# A minibinder for a winged helix-turn-helix regulator

The starting design is a 78-residue helical minibinder set against a winged helix-turn-helix transcriptional regulator from Anaeromonas. Its second helix lies along the target, with further contacts from the first and third helices and a loop.

Target sequence, possibly one domain of the protein: MNREHIGKYLGMIHRLHITLIDKRLEPYDISHGQLFLLLAIYNKEGITQNDLCEMYKIDKAAVSKSIKKLIDEDFLIRERDNKDKRKQLLYLTNKAKNFEGEFRSVLQAIEEDSTKGLSMDELNSFFNVSNKIIDNLSNKLSI

Starting design: SRERLREKVREGQEALRNPNLSRQDLTGHMFALHMQAEEHSPEALATYERFRAVKKTAPVAELRRLLEQVVEALARAA

Co-folded model of the target and the binder:
């Protein structure tokens, strides 16, 4: 009897999900690499690039590249903290502020498309199992 | 829904009462209308795509006219 391996599903889910994200965000000149970074800044202006690295377990170079793209597209401004000049604080532009409702609606649509046909119990089980897998992997990698 | 469409039209109309919207203001307001354009108005969607193509190069007055066109087309669909 062949056993299923979680790596197959993790890979397929990831590739399909980022394809859907890129399709949905293309009209706004945003891609999957910027999605959750921009969301975090909508939720809390003044967050730092280092905070984003820790929050999403993403390396500094990747976060820096994605933030630069968001700045180049006029979604963000970056300001040095007056009290700690090593901190780079991230703030929304008027473009981003005017777009927030649409951005959140697009995120909701992606979630609805991804979870169509799942019950609340199935969703909760997915979150619980996923957190355990994340913990196992994080512990093994000492992160 | 038609209720969300009407709400978005009102928001666009209200934004356009300010004669001094910047390029960034106009772009954010246009982006806020994309889902309604896609769902309700092929004319609005075509104008949206024209806006995207010229948003960094066209005069602010032209970007404003394109936003006005999208809002008007959505108002007709409402």
């Amino acid at each position: 009897m062949n056993r299923e391996h979680i790596g197959k599903y993790l890979g397929m889910i990831h590739r399909l999900h980022i394809t859907l994200i890129d399709k949905r965000l293309e009209p706004y000149d945003i891609s999957h690499g910027q999605l959750f970074l921009l969301l975090a800044i909508y939720n809390k202006e003044g967050i730092t690039q280092n905070d984003l690295c820790e929050m999403y377990k993403i390396d500094k170079a990747a976060v820096s590249k994605s933030i630069k793209k968001l700045i180049d597209e006029d979604f963000l401004i970056r300001e040095r903290d007056n009290k700690d000049k090593r901190k780079q604080l991230l703030y929304l532009t008027n473009k981003a502020k005017n777009f927030e409702g649409e951005f959140r609606s697009v995120l909701q649509a992606i979630e609805e498309d991804s979870t169509k046909g799942l019950s609340m119990d199935e969703l909760n089980s997915f979150f619980n199992v996923s957190n355990k897998i994340i913990d196992n992997l994080s512990n093994k990698l000492s992160i | 829904s038609r209720e969300r469409l009407r709400e978005k039209v009102r928001e666009g109309q209200e934004a356009l009462r300010n004669p001094n919207l910047s390029r960034q203001d106009l772009t954010g307001h246009m982006f806020a209308l994309h889902m309604q354009a896609e769902e309700h108005s092929p004319e609005a969607l075509a104008t949206y795509e024209r806006f995207r193509a010229v948003k960094k190069t066209a005069p602010v007055a032209e970007l404003r006219r394109l936003l006005e066109q999208v809002v008007e087309a959505l108002a007709r669909a409402a």

All structures and outcomes here come from computer prediction, with nothing measured in a lab. Each mutant changes one binder residue in the current lead, the best design so far, and is compared with that lead.

## The first and second helices

Problem: Thr27, in the second helix, rests against the target's Lys95. What does Thr27Val do?

Solution: The mutant is expected to be a much weaker binder, and no reliable pose emerges. Valine has nearly threonine's shape, so the missing hydroxyl may matter, although no hydrogen bond to the target explains why.

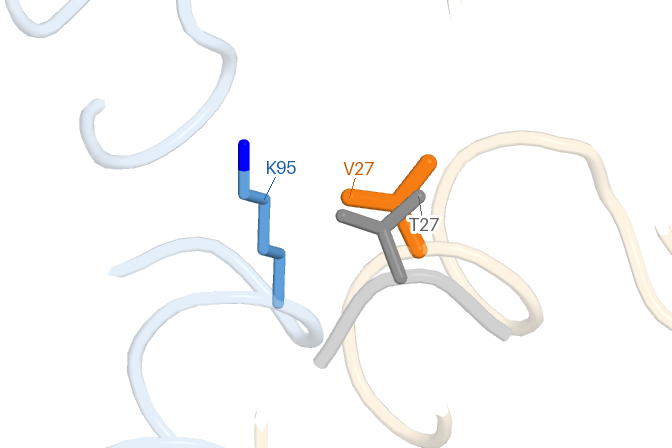
Thr27Val beside the target's Lys95, with the old side chain gray, the new one orange and the target blue. Dashes in these pictures mark polar contacts in a single prediction; the text counts only contacts that most of the models share.

Problem: Glu7, in the first helix, makes no lasting contact with the target. How does Glu7Ala fare?

Solution: A stronger binder is expected, and it becomes the current lead. The contacts do not explain this: alanine makes none either, and the binder's Met35 stops touching the target's Ser105 and Val106. Alanine's preference for helices, or the removal of a negative charge, could help indirectly.

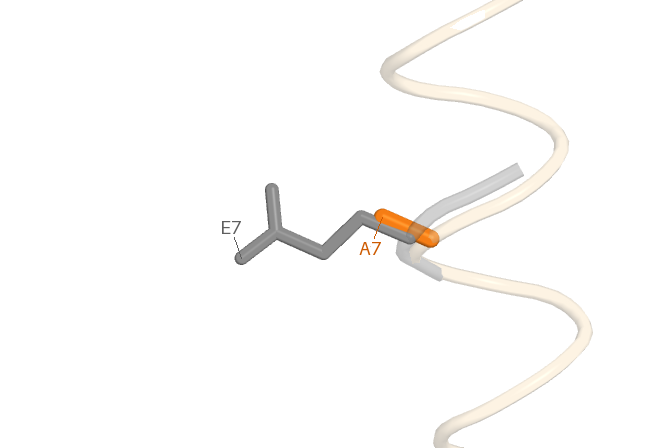
Glu7Ala, with no target residue near enough to draw.

Problem: What follows from Asp25Tyr, in the second helix?

Solution: Expect a far weaker binder, with no trustworthy placement. Aspartate hydrogen-bonds to the target's Asn94 and has a backbone hydrogen bond with its Asn98. A bulky ring probably fits poorly at this close polar contact.

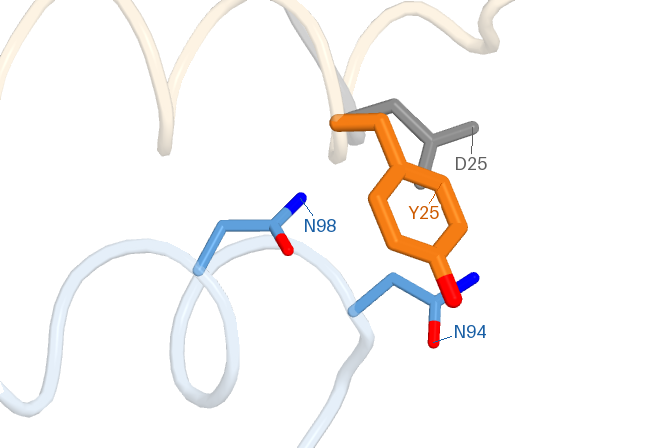
Asp25Tyr laid onto the earlier pose, near the target's Asn94 and Asn98.

Problem: What about Phe31Pro, further along that helix?

Solution: This is expected to be a much weaker binder, and its position is uncertain. Phenylalanine nestles among the target's Tyr28, Phe75, Lys95 and Phe99, a largely aromatic pocket. Proline removes the ring and may also distort the helix, so the cause is ambiguous.

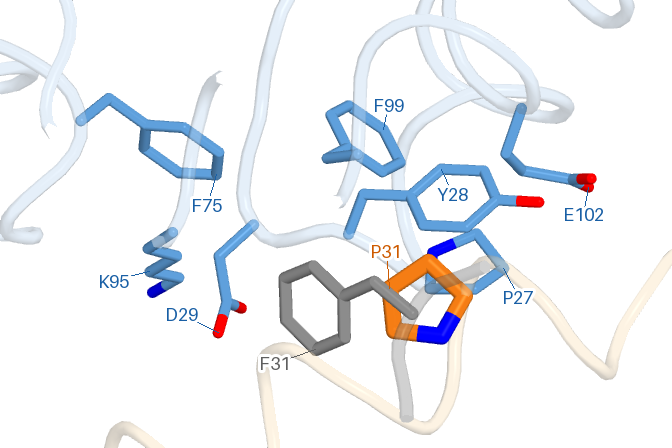
Phe31Pro among target residues including Tyr28, Phe75, Lys95 and Phe99.

## The third helix and the face of the second

Problem: Arg52 sits in the third helix. What happens with Arg52Leu?

Solution: The expectation is a far weaker binder, without a dependable pose. Arginine forms salt bridges with the target's Glu26 and Asp29, lies against its Glu26 and Pro27, and hydrogen-bonds to their backbone. Leucine offers neither the charge nor the side-chain hydrogen bonds.

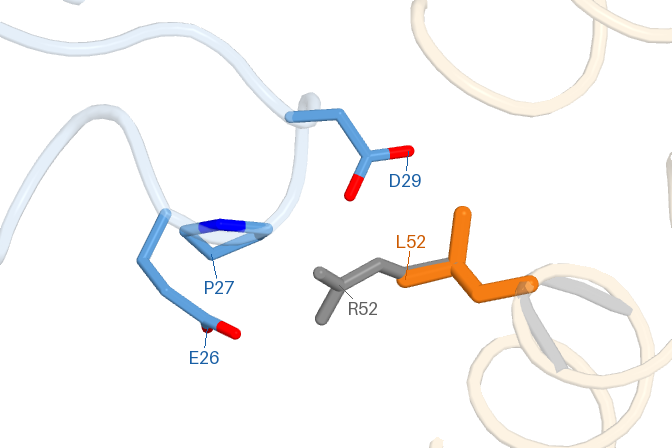
Arg52Leu laid onto the earlier pose, beside the target's Glu26, Pro27 and Asp29.

Problem: How does Thr27Phe compare with the current lead?

Solution: It is expected to be a much weaker binder. The ring still touches the target's Lys95, but the binder's Lys56 loses its salt bridge to the target's Glu73. Extra bulk may disturb the fit, and, like valine, phenylalanine lacks the hydroxyl.

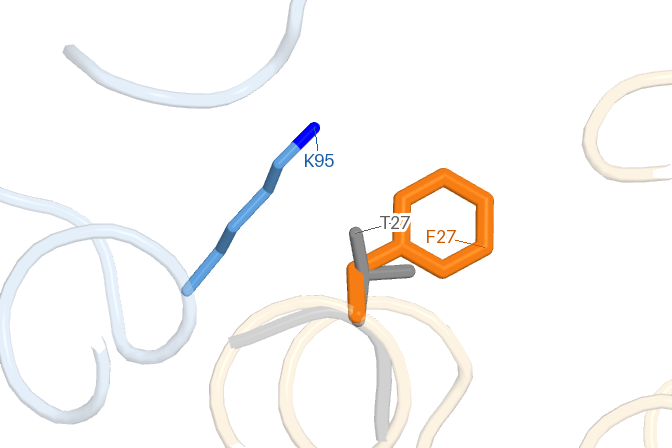
Thr27Phe next to the target's Lys95.

Problem: What is the effect of Phe31Thr?

Solution: A far weaker binder is expected, with no settled pose. Threonine is small and polar and would leave much of the target's aromatic pocket empty. Since it avoids proline's backbone constraint, losing the ring is the likely common cause.

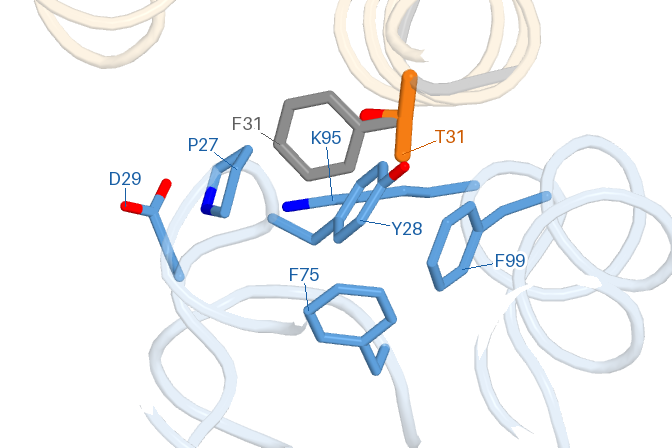
Phe31Thr laid onto the earlier pose, among target residues including Tyr28, Phe75 and Phe99.

Problem: What does Arg52Ala do?

Solution: It yields what is expected to be a much weaker binder. Alanine makes no steady target contact, and the binder's Lys55 loses its salt bridge to the target's Glu73. The binder's Met35 regains the target's Ser105 and Val106, and its Tyr48 settles against the target's Pro27, but this apparently cannot replace arginine.

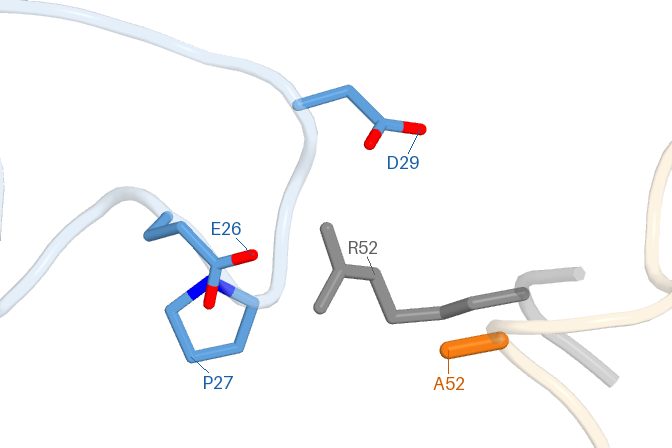
Arg52Ala facing the target's Glu26, Pro27 and Asp29.

Problem: His29, in the second helix, leans on the target's Asn98. How does His29Ser fare?

Solution: We expect a far weaker binder, and the model cannot place it reliably. Serine is polar but short, and probably cannot cover the asparagine as the histidine ring does.

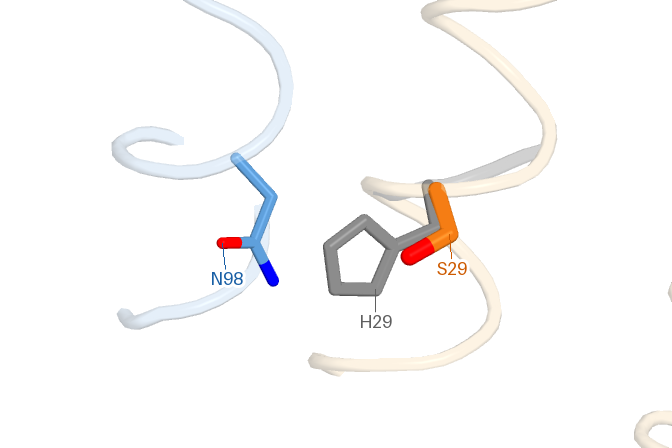
His29Ser laid onto the earlier pose, near the target's Asn98.

## The acidic patches

Problem: What comes of Arg52Phe?

Solution: This mutant is expected to be a much weaker binder and has no convincing pose. Phenylalanine is large, but cannot pair with the target's Glu26 and Asp29. Bulk alone seems insufficient.

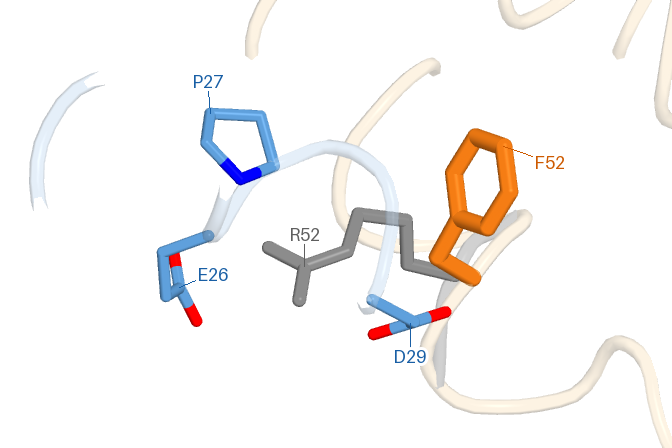
Arg52Phe laid onto the earlier pose, by the target's Glu26, Pro27 and Asp29.

Problem: And Arg52Ile?

Solution: Again a far weaker binder is expected, with uncertain placement. Isoleucine puts a short, branched hydrocarbon where the target presents carboxylates and backbone oxygens, presumably leaving them without a partner.

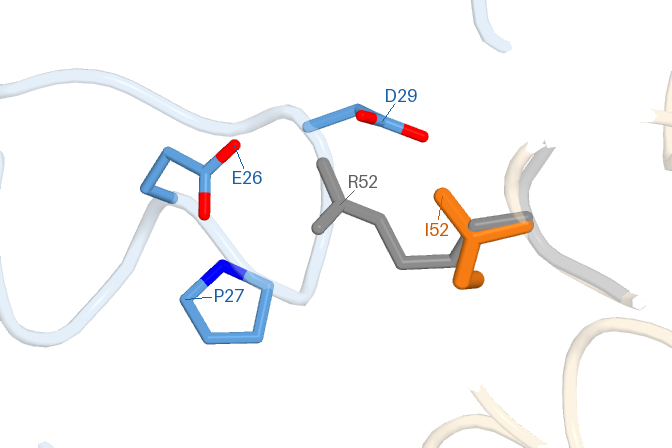
Arg52Ile laid onto the earlier pose, near the target's Glu26, Pro27 and Asp29.

Problem: Lys56 lies in a binder loop. What does Lys56Glu do?

Solution: The result is expected to be a much weaker binder, lacking a reliable pose. Lysine forms a salt bridge with the target's Glu73, which is flanked by Asp72 and Asp74. Reversing the charge likely turns attraction into repulsion.

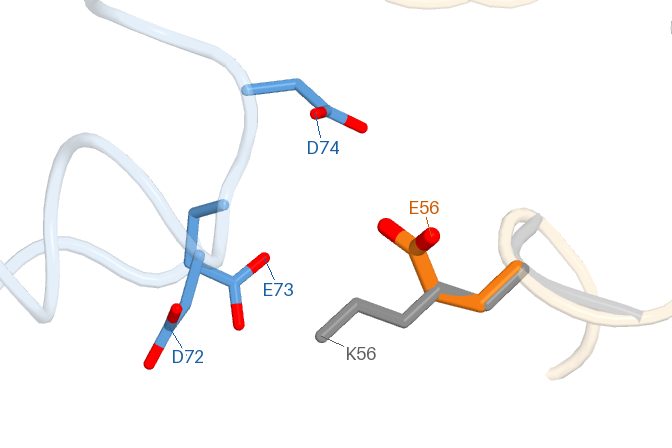
Lys56Glu laid onto the earlier pose, facing the target's Asp72, Glu73 and Asp74.

## Contacts along the second and third helices

Problem: How does Met35Gln, in the second helix, fare?

Solution: It is expected to be a stronger binder and becomes the current lead, carrying Glu7Ala with it. Methionine touches the target's Glu102 and shares a backbone hydrogen bond with it. Glutamine keeps both, adds hydrogen bonds to the target's Glu102 and Ser105, and reaches its Val106. The binder's His34 also gains a backbone hydrogen bond with that glutamate. This partly polar surface may suit an amide better than methionine's long, nonpolar side chain.

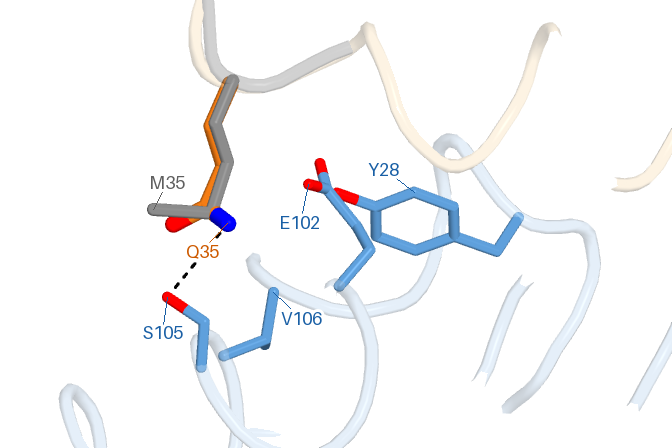
Met35Gln with the target's Tyr28, Glu102, Ser105 and Val106.

Problem: What happens with Arg52Met?

Solution: Expect a much weaker binder, with no dependable pose. Methionine resembles arginine's flexible stem but lacks the charged tip that pairs with the target's Glu26 and Asp29, suggesting that the tip is what counts.

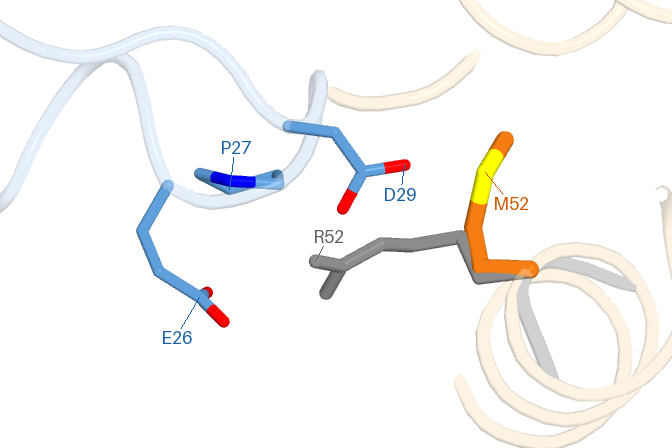
Arg52Met laid onto the earlier pose, beside the target's Glu26, Pro27 and Asp29.

Problem: What does Gln24Glu do, early in the second helix?

Solution: The mutant is expected to be about as strong a binder as the current lead, which stays. Glutamine touches the target's Asp74, Thr93 and Lys95. Glutamate keeps only the Asp74 contact, bringing like charges together. The lack of a clear penalty suggests that this position contributes little.

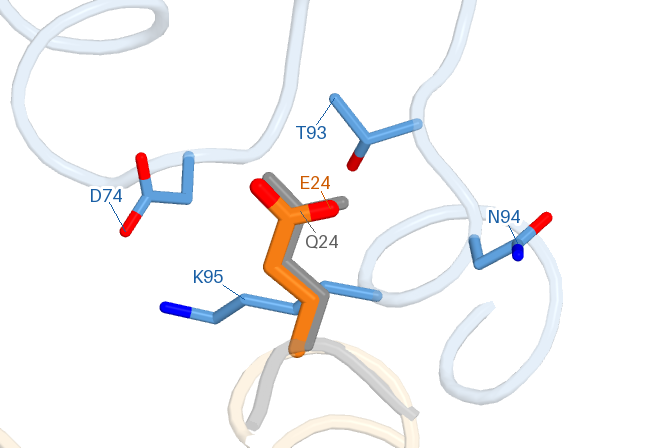
Gln24Glu near the target's Asp74, Thr93, Asn94 and Lys95.

Problem: How does Thr27Val fare in a lead that now has Ala7 and Gln35?

Solution: A weaker binder is expected, though the drop is smaller than before. Valine holds threonine's contact with the target's Lys95, so the contacts do not explain the loss. The hydroxyl again seems useful.

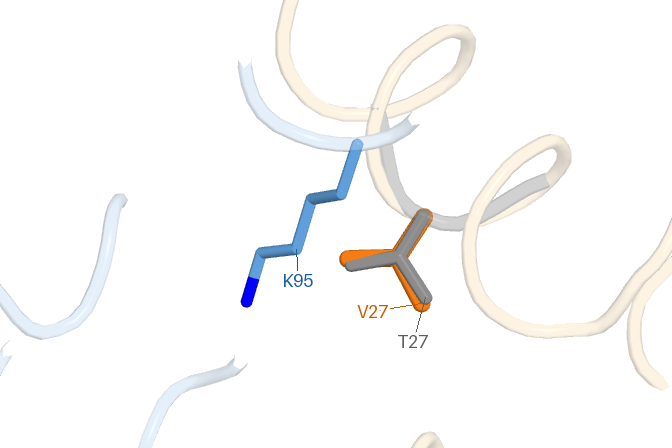
Thr27Val against the target's Lys95.

Problem: What is the effect of Gln35Ala?

Solution: An about equally strong binder is expected, and the lead keeps glutamine. Alanine retains only the backbone hydrogen bond with the target's Glu102. The binder's Lys8 and His34 lose, respectively, a salt bridge and a backbone hydrogen bond to that residue, while its Lys55 gains packing against the target's Asp29. Glutamine's extra bonds thus look dispensable, and its earlier benefit may owe more to removing methionine.

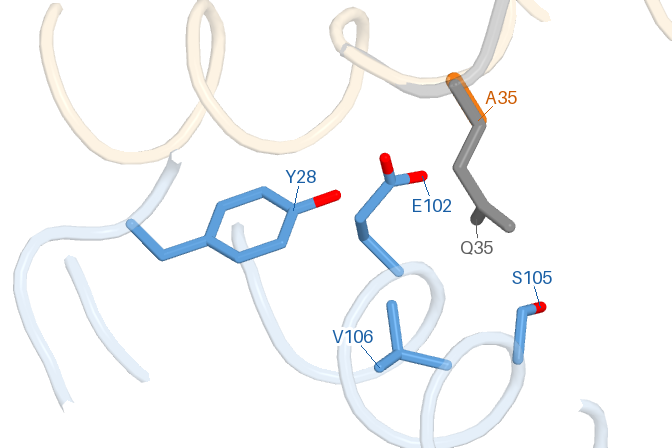
Gln35Ala with the target's Tyr28, Glu102, Ser105 and Val106.

Problem: What follows from Arg52Val?

Solution: It is expected to be a far weaker binder, and no firm pose is found. Short and uncharged, valine cannot reproduce arginine's salt bridges or its hydrogen bonds to the target's backbone.

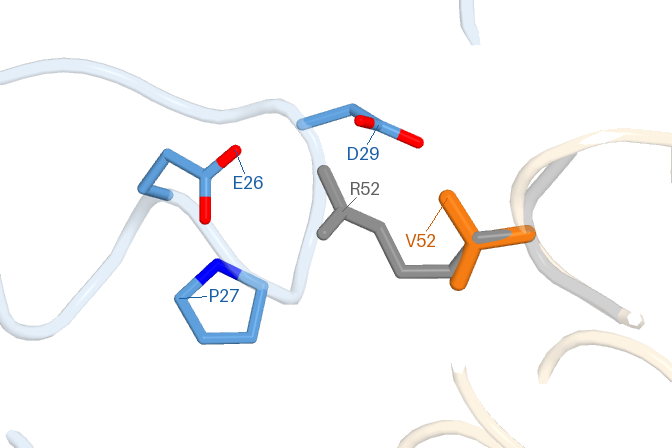
Arg52Val laid onto the earlier pose, by the target's Glu26, Pro27 and Asp29.

Problem: How does His29Phe fare?

Solution: This mutant is expected to be a stronger binder and becomes the current lead. In the preceding lead, histidine both touches and hydrogen-bonds to the target's Asn98. Phenylalanine keeps only the packing. Taken with the serine mutant, this suggests that a flat ring over the asparagine matters more than polarity.

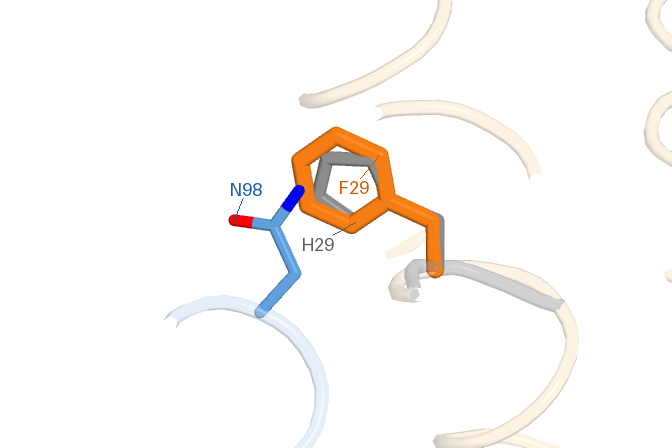
His29Phe against the target's Asn98.

## What the target wants

The best design combines Glu7Ala, Met35Gln and His29Phe. It has a confidently modelled interface and is expected to be a far stronger binder than the starting design.

Final design: SRERLRAKVREGQEALRNPNLSRQDLTGFMFALHQQAEEHSPEALATYERFRAVKKTAPVAELRRLLEQVVEALARAA

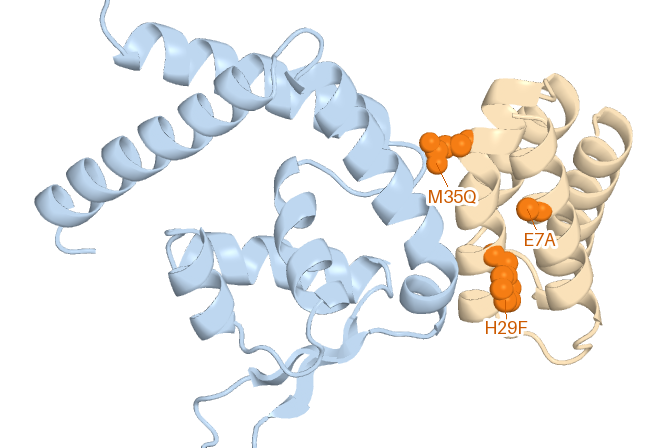
The final complex, with the target pale blue, the binder pale orange and the changed side chains as orange spheres.

The predictions favor an interface carried by aromatic rings and positive charges. The binder's Phe31 fills the pocket formed by the target's Tyr28, Phe75, Lys95 and Phe99, and its Phe29 covers the target's Asn98. The binder's Arg52 meets the target's Glu26, Asp29 and nearby backbone, while its Lys56 pairs with the target's Glu73.

They also favor keeping the binder's small polar residues: Asp25 by the target's Asn94 and Thr27 by its Lys95. Binder position 35 does well with glutamine or alanine, position 24 accepts glutamine or glutamate, and position 7 prefers alanine to glutamate.

On the same computed evidence, avoid nonpolar replacements for the binder's Arg52 or Thr27, a negative charge at 56, a bulky ring at 25, and small side chains at 29 or 31.